Designing a nanobody against a Paenibacillus CdiI immunity protein

The target is a CdiI immunity protein domain-containing protein from Paenibacillus, possibly a single domain of it: MSEDNFVTFEHYMAMYSVNNNLPPSLERLVEHFELYRTMESNEIVHELIKQIVLFKNHEFTSELVEILEMYGNGISLEQFRVLIDPLINAISK

The starting nanobody, numbered sequentially along its chain, is: QVQLVESGGGLVQAGGSLRLSCAASGRTAVLGTMGWFRQAPGKEREFVAAISRLDGSTYYADSVKGRFTISRDNAKNTVYLQMNSLKPEDTAVYYCAAGDSQSSPLTSPDEVNYWGQGTQVTVSS

All the structures and binding outcomes here are computational estimates, and none has been measured.

We begin with Leu31Val/Ser101Val. In the binder's CDR1 loop, Leu31 rests against target Glu10 and His11, while Ser101 in CDR3 hydrogen-bonds to target Glu40. In predicted binding, this variant is impaired. It cannot be placed reliably on the target, so there are no contacts to explain the loss or to single out either mutation. The starting sequence remains our working design.

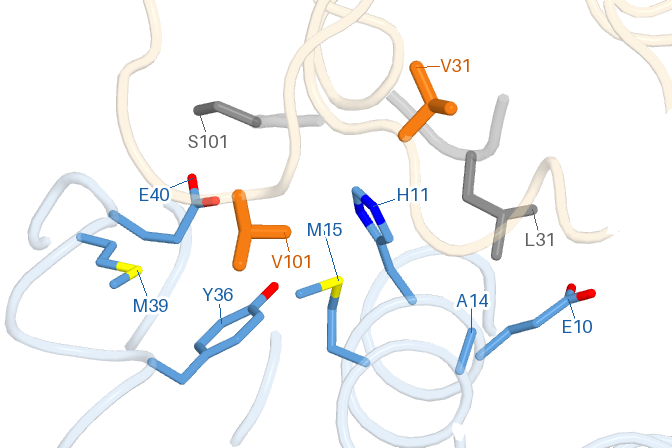
Leu31Val/Ser101Val near target Glu10, His11 and Glu40, with old side chains in gray, new ones in orange and target residues in blue. Only one of the repeated predictions is pictured each time, with dashes for its possible hydrogen bonds; the text counts only contacts that most of the models share.

Next comes Leu54Tyr/Asp100Met. Leu54, in CDR2, only grazes target Val7, Thr8, Ile44, Glu47 and Gln51, and Asp100, in CDR3, makes a backbone hydrogen bond to target His11. Against the working design, the predicted advantage goes to the variant. Tyr54 settles against Ile44 and Glu47, while Met100 keeps the backbone bond and reaches target Met15. The larger side chains plausibly cover more of the target's helical surface, though we cannot divide the credit. Both are carried forward.

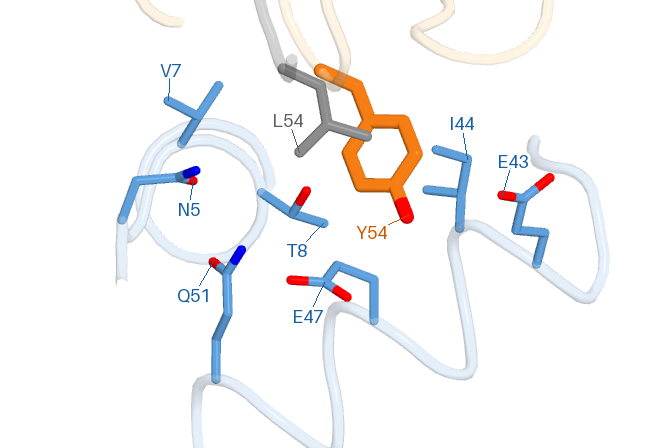
Leu54Tyr among target Val7, Thr8, Ile44, Glu47 and Gln51.

Now we make the change Tyr54Lys/Gln102Asn. Tyr54 has the contacts just described. Gln102, in CDR3, hydrogen-bonds to target Thr8, lies against His11 and Ile44, and makes a backbone bond to Glu40. The computed outcome is a decline in binding. Lys54 still meets Ile44 and Glu47. Asn102 keeps Ile44 and Glu40 and hydrogen-bonds to His11, but no longer reaches Thr8. Losing the aromatic ring or shortening the amide side chain could each be responsible, and we keep neither.

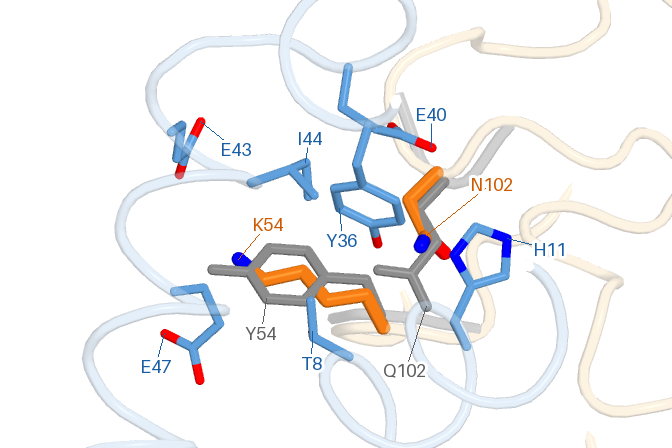
Tyr54Lys/Gln102Asn with target Thr8, His11, Glu40, Ile44 and Glu47.

The binder is next altered by Leu31Lys, at a leucine that now only brushes target His11. Its modelled grip is loosened. Lys31 does contact His11 and form a salt bridge with target Glu10, and binder Asn74 gains a hydrogen bond to target Asp4. But binder Ala29 leaves target Glu10 and Tyr71, and binder Val30 loses its backbone bond to His11. The salt bridge seems to come at the price of unseating its CDR1 neighbors, so leucine stays.

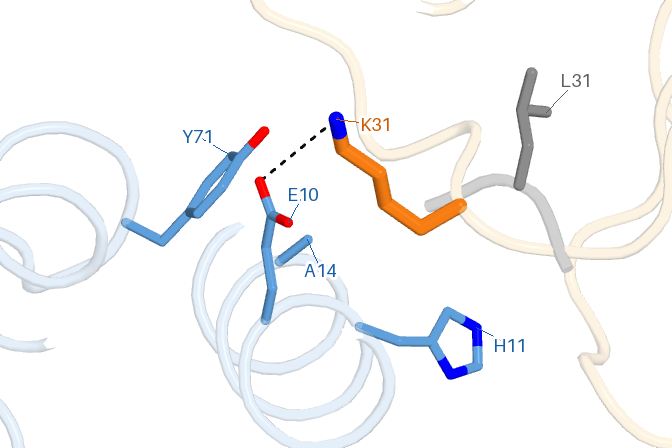
Leu31Lys beside target Glu10, His11, Ala14 and Tyr71.

Consider Arg27Ser/Tyr54Arg. Arg27, in CDR1, hydrogen-bonds to target Ser17, and Tyr54 leans on target Ile44 and Glu47. The pair is predicted to make the nanobody bind much as before. Ser27 has no lasting contact, and Arg54 retains only Ile44. The lost contacts may be dispensable, unless the mutations offset each other. The working design stands.

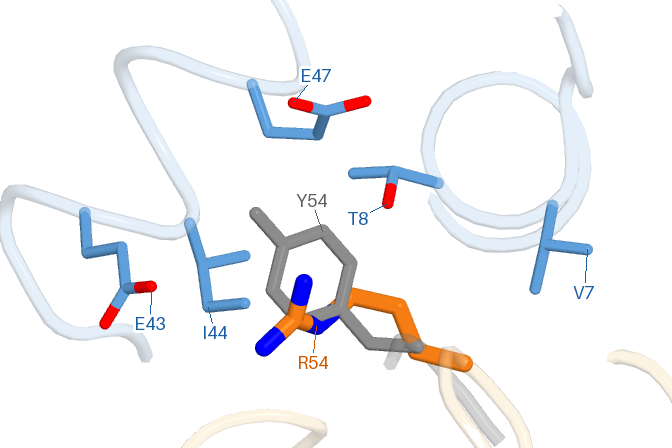
Tyr54Arg near target Glu43, Ile44 and Glu47.

Arg27Lys/Ser101Asp replaces the binder's hydrogen-bonding partners for target Ser17 and Glu40, respectively. As far as predicted binding goes, the variant is impaired. Lys27 preserves the bond to Ser17, but Asp101 puts a negative charge close to the negative Glu40. Repulsion is the likely cause, although this pair alone cannot establish that. Neither mutation is kept.

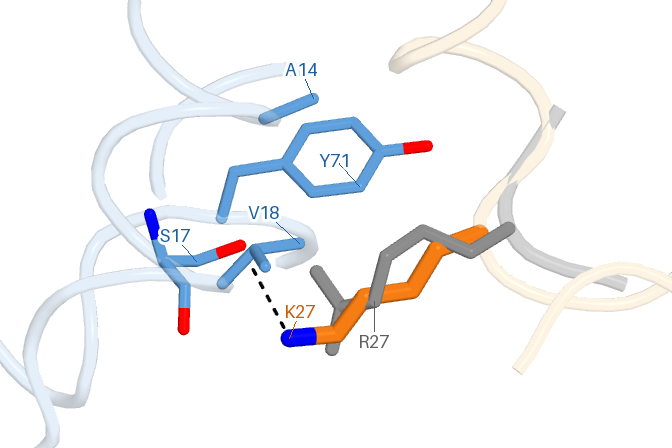
Arg27Lys beside target Ala14, Ser17 and Val18.

Now take Ser101Asp/Ser103Ala. Ser101 bonds to target Glu40, while Ser103, also in CDR3, nestles against the target loop at Glu40 and Ser41, hydrogen-bonding through both side-chain and backbone groups. The predicted advantage lies with the working design, by a wide margin. No dependable bound arrangement emerges for the variant. We can only suspect that it adds repulsion while removing a useful hydroxyl, and both serines stay.

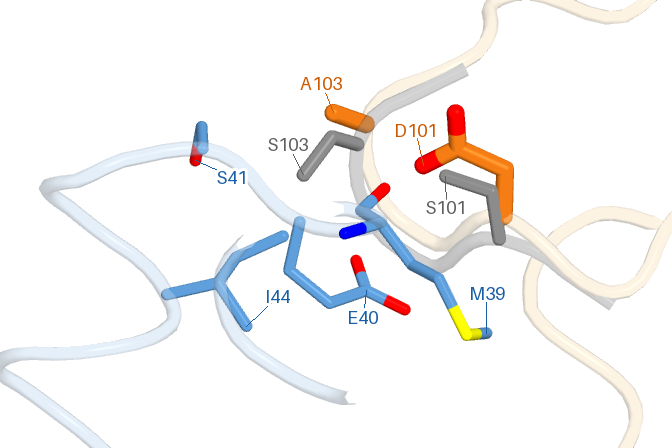
Ser101Asp/Ser103Ala with target Met39, Glu40, Ser41 and Ile44.

The next change is Ser101Asp alone, again replacing the serine that bonds to target Glu40. The computed result is a steep decline, once more without a trustworthy placement, and we discard it. So aspartate is enough to do the damage, consistent with repulsion from Glu40. The contacts do not explain why the loss is milder alongside Arg27Lys.

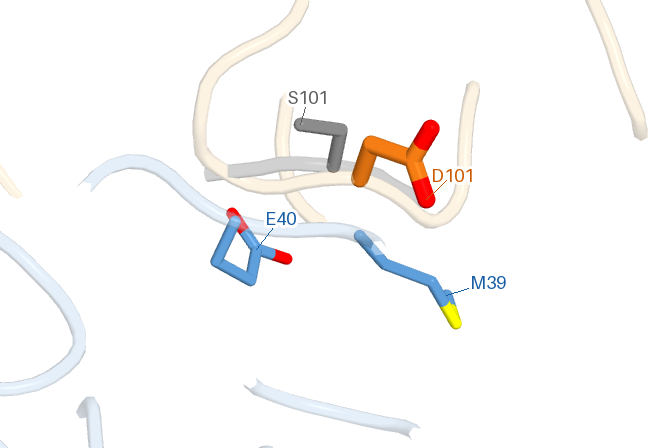
Ser101Asp next to target Met39 and Glu40.

In CDR2, the binder is altered by Ser52Lys/Asp55Gly. Ser52 has no persistent contact with the target, and Asp55 sits near the like-charged target Glu43. The predicted grip is tightened. Neither new residue holds on to the target, but binder Tyr54 gains a hydrogen bond to target Glu47. Removing the aspartate probably relieves repulsion; glycine may also let the loop adjust, and lysine may suit the acidic surroundings. These effects are not separated, and both mutations join the working design.

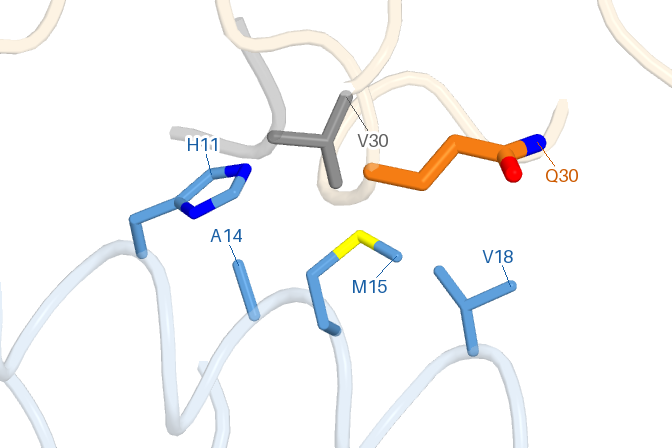
Val30Gln near target His11, Ala14, Met15 and Val18.

That comparison is preceded by one other, made against the same working design before those CDR2 mutations join it: Val30Gln/Arg53Lys. Val30, in CDR1, lies against target Ala14 and Met15 and makes a backbone bond to His11, while Arg53, in CDR2, forms a salt bridge with target Glu10. The pair is expected to make the nanobody bind worse. Gln30 touches target Val18 instead, Lys53 merely skims target Val7, and binder Gln102 loses target Ile44. Either the lost nonpolar fit or the lost salt bridge could account for this, and neither mutation is kept.

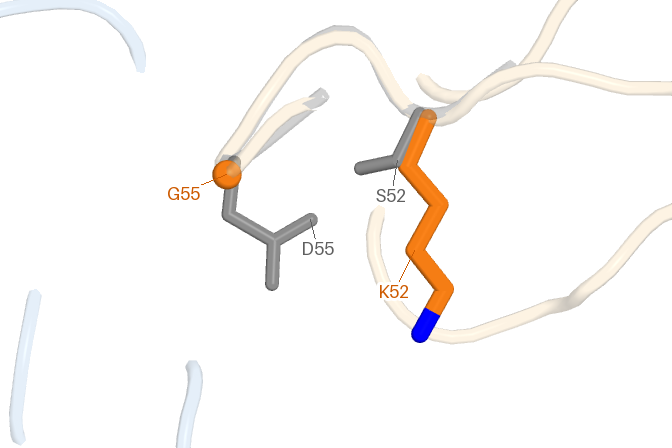
Ser52Lys/Asp55Gly, with no target residue close enough to be drawn.

With Lys52 and Gly55 in place, we try Tyr54Asp. The tyrosine lies against target Ile44 and Glu47 and hydrogen-bonds to the latter. Binding-wise, the variant is predicted to be severely impaired. Asp54 makes no stable contact, and new hydrogen bonds from binder Gln102 to target His11 and Tyr36 do not compensate. A short, acidic side chain is probably a poor match for a surface that is part nonpolar and part acidic. Tyrosine stays.

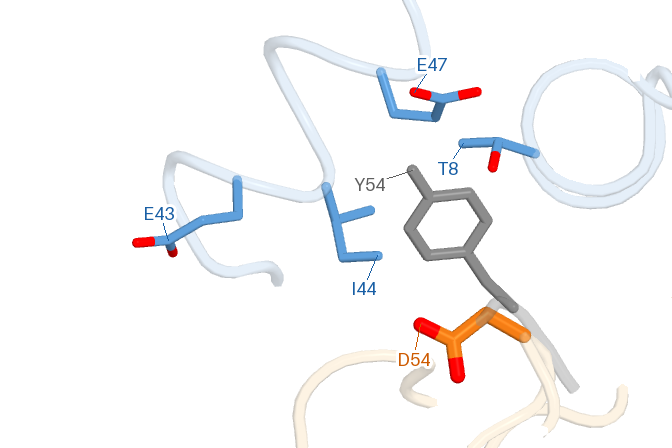
Tyr54Asp with target Thr8, Glu43, Ile44 and Glu47.

Next is Gln102Leu. At this stage the glutamine touches target His11 and Ile44, and its hydrogen bonding is limited to the backbone link with Glu40. Against the working design, the variant has a large predicted advantage. Leu102 keeps those contacts and adds target Thr8, while binder Tyr54 shifts from Ile44 to target Val7. Leucine likely fits this spot without the cost of burying an unpartnered amide. Here the credit belongs to a single mutation, and we carry it forward.

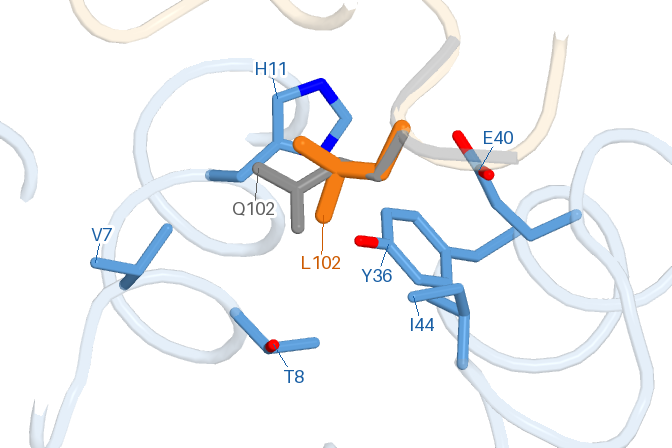
Gln102Leu among target Thr8, His11, Glu40 and Ile44.

We then make the change Met100Trp/Leu102Gln. Met100 contacts target Met15 and makes a backbone bond to His11, and Leu102 sits among target Thr8, His11 and Ile44. The outcome is a sharp fall in predicted binding. Trp100 reproduces the methionine's contacts, Gln102 hydrogen-bonds to Thr8, and binder Tyr54 loses target Val7. Undoing the leucine could explain the drop, so we learn little about tryptophan itself. We keep neither.

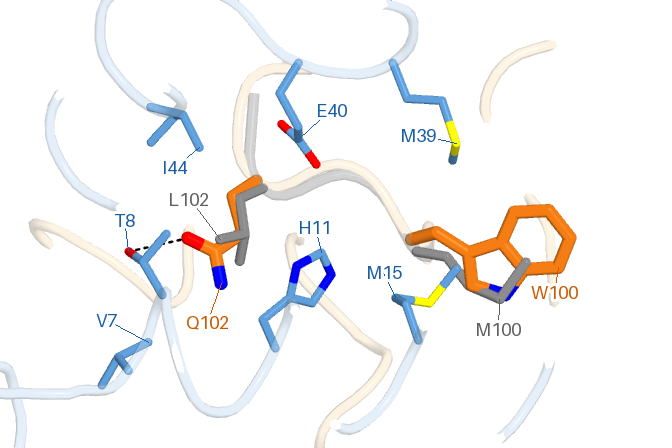
Met100Trp/Leu102Gln with target Thr8, His11, Met15 and Ile44.

Now the binder is altered by Tyr54Arg/Ser101Arg. Tyr54 touches target Val7 and bonds to Glu47, and Ser101 bonds to target Glu40. The modelled grip stays about as it was. Arg54 forms a salt bridge with Glu47 and bonds to the backbone of target Asp4, while Arg101 bonds to the backbone of target Met39. Binder Ser103, however, loses a hydrogen bond to target Ser41. Gains and losses appear to balance, and the working design is unchanged.

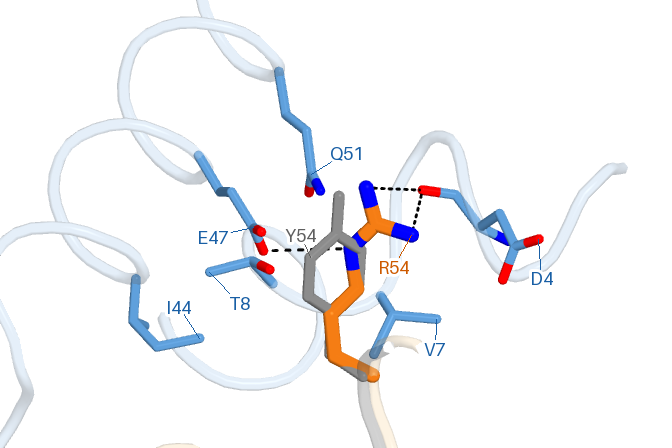
Tyr54Arg near target Asp4, Val7, Ile44 and Glu47.

Leu31Ile/Leu102Ile swaps two leucines for their isomer. Leu31 lightly touches target His11, and Leu102 contacts target Thr8, His11, Ile44 and Glu40. The swap is predicted to make the nanobody bind worse. Ile31 remains marginal, but Ile102 loses Thr8 and binder Tyr54 lets go of target Glu47, although binder Ser101 gains a bond to the backbone of target Met39. Shape may matter at position 102 as well as hydrophobicity, but neither mutation is isolated. Both leucines stay.

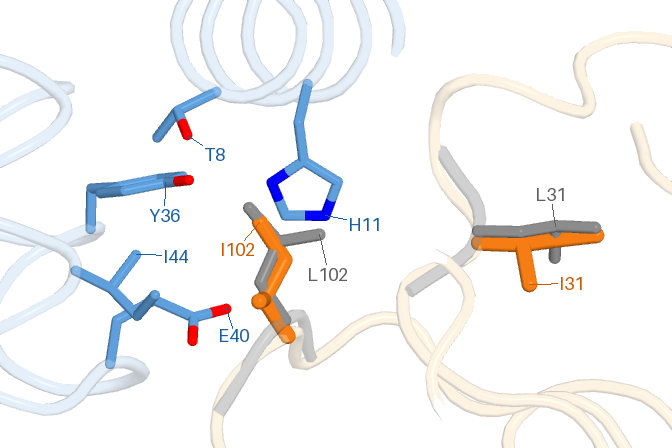
Leu31Ile/Leu102Ile with target Thr8, His11, Glu40 and Ile44.

Consider Leu31Pro/Tyr54Phe, where Leu31 skims target His11, and Tyr54 rests on target Val7 and Glu47 and hydrogen-bonds to the glutamate. In computed binding, this variant is badly impaired. Phe54 keeps the ring contacts but has no hydroxyl for the bond. Pro31 falls out of contact, binder Arg27 loses target Ser17 and Val18, and binder Ala29 loses target Glu10, though binder Val30 picks up target Tyr71. Proline may distort CDR1, and the missing hydroxyl may add to the loss. We set both aside.

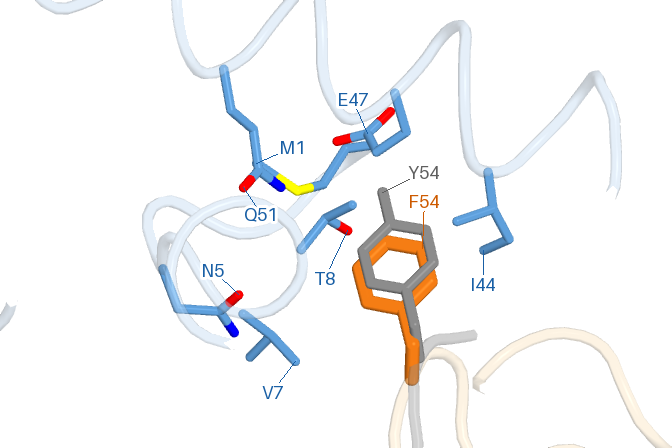
Tyr54Phe among target Val7, Thr8, Ile44 and Glu47.

Ser103Val replaces the binder serine that is hydrogen-bonded into the target loop at Glu40 and Ser41. Here the prediction strongly favors the working design. Val103 keeps the backbone bond to Glu40 and touches Glu40, Ser41 and target Ile44, but the other hydrogen bonds disappear. Binder Tyr54 also moves from target Val7 to Ile44. Added nonpolar contact apparently cannot replace the hydroxyl at this polar loop, so serine stays.

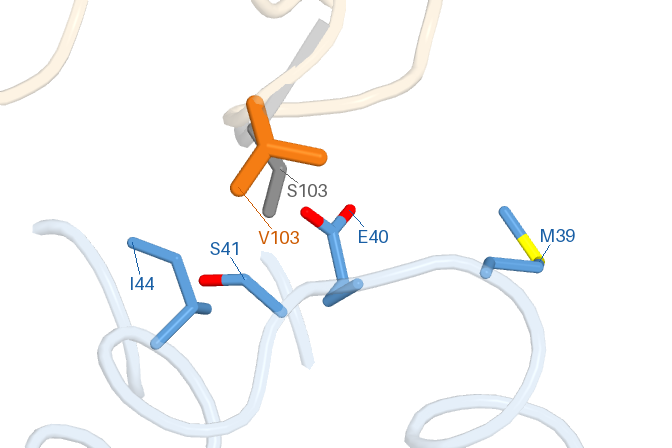
Ser103Val beside target Met39, Glu40, Ser41 and Ile44.

The best design overall carries Ser52Lys/Leu54Tyr/Asp55Gly/Asp100Met/Gln102Leu. It has a confidently modelled interface and is predicted to bind far better than the starting nanobody. Its sequence is: QVQLVESGGGLVQAGGSLRLSCAASGRTAVLGTMGWFRQAPGKEREFVAAIKRYGGSTYYADSVKGRFTISRDNAKNTVYLQMNSLKPEDTAVYYCAAGMSLSSPLTSPDEVNYWGQGTQVTVSS

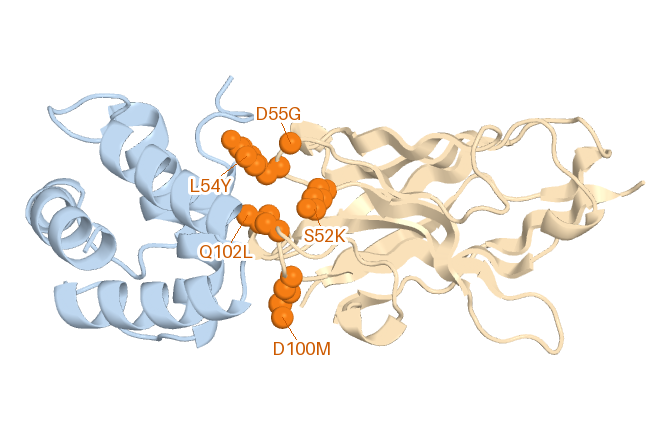
The whole final complex, with the target in pale blue, the binder in pale orange and the side chains that differ from the start as orange spheres.

So what does this target want from a binder? In CDR3, the predictions most clearly favor leucine at 102, against target Thr8, His11 and Ile44, and serine at 103, hydrogen-bonded to target Glu40 and Ser41. Serine also suits 101, and methionine at 100 reaches target Met15, though its benefit is seen only in a pair. In CDR2, they favor tyrosine at 54, spanning target Val7 and Glu47, with arginine tolerated in the pairs tried, along with Lys52 and Gly55 together. The favored design also retains Arg53 opposite target Glu10 and an undisturbed CDR1, with small nonpolar Ala29 and Val30 against the target's helices and leucine at 31.

Above all, the predictions argue against acidic side chains at binder positions 54 and 101, which face target glutamates. They also discourage giving up the hydroxyl at 103, returning to an amide at 102, or gaining a salt bridge at the expense of the neighboring loop contacts.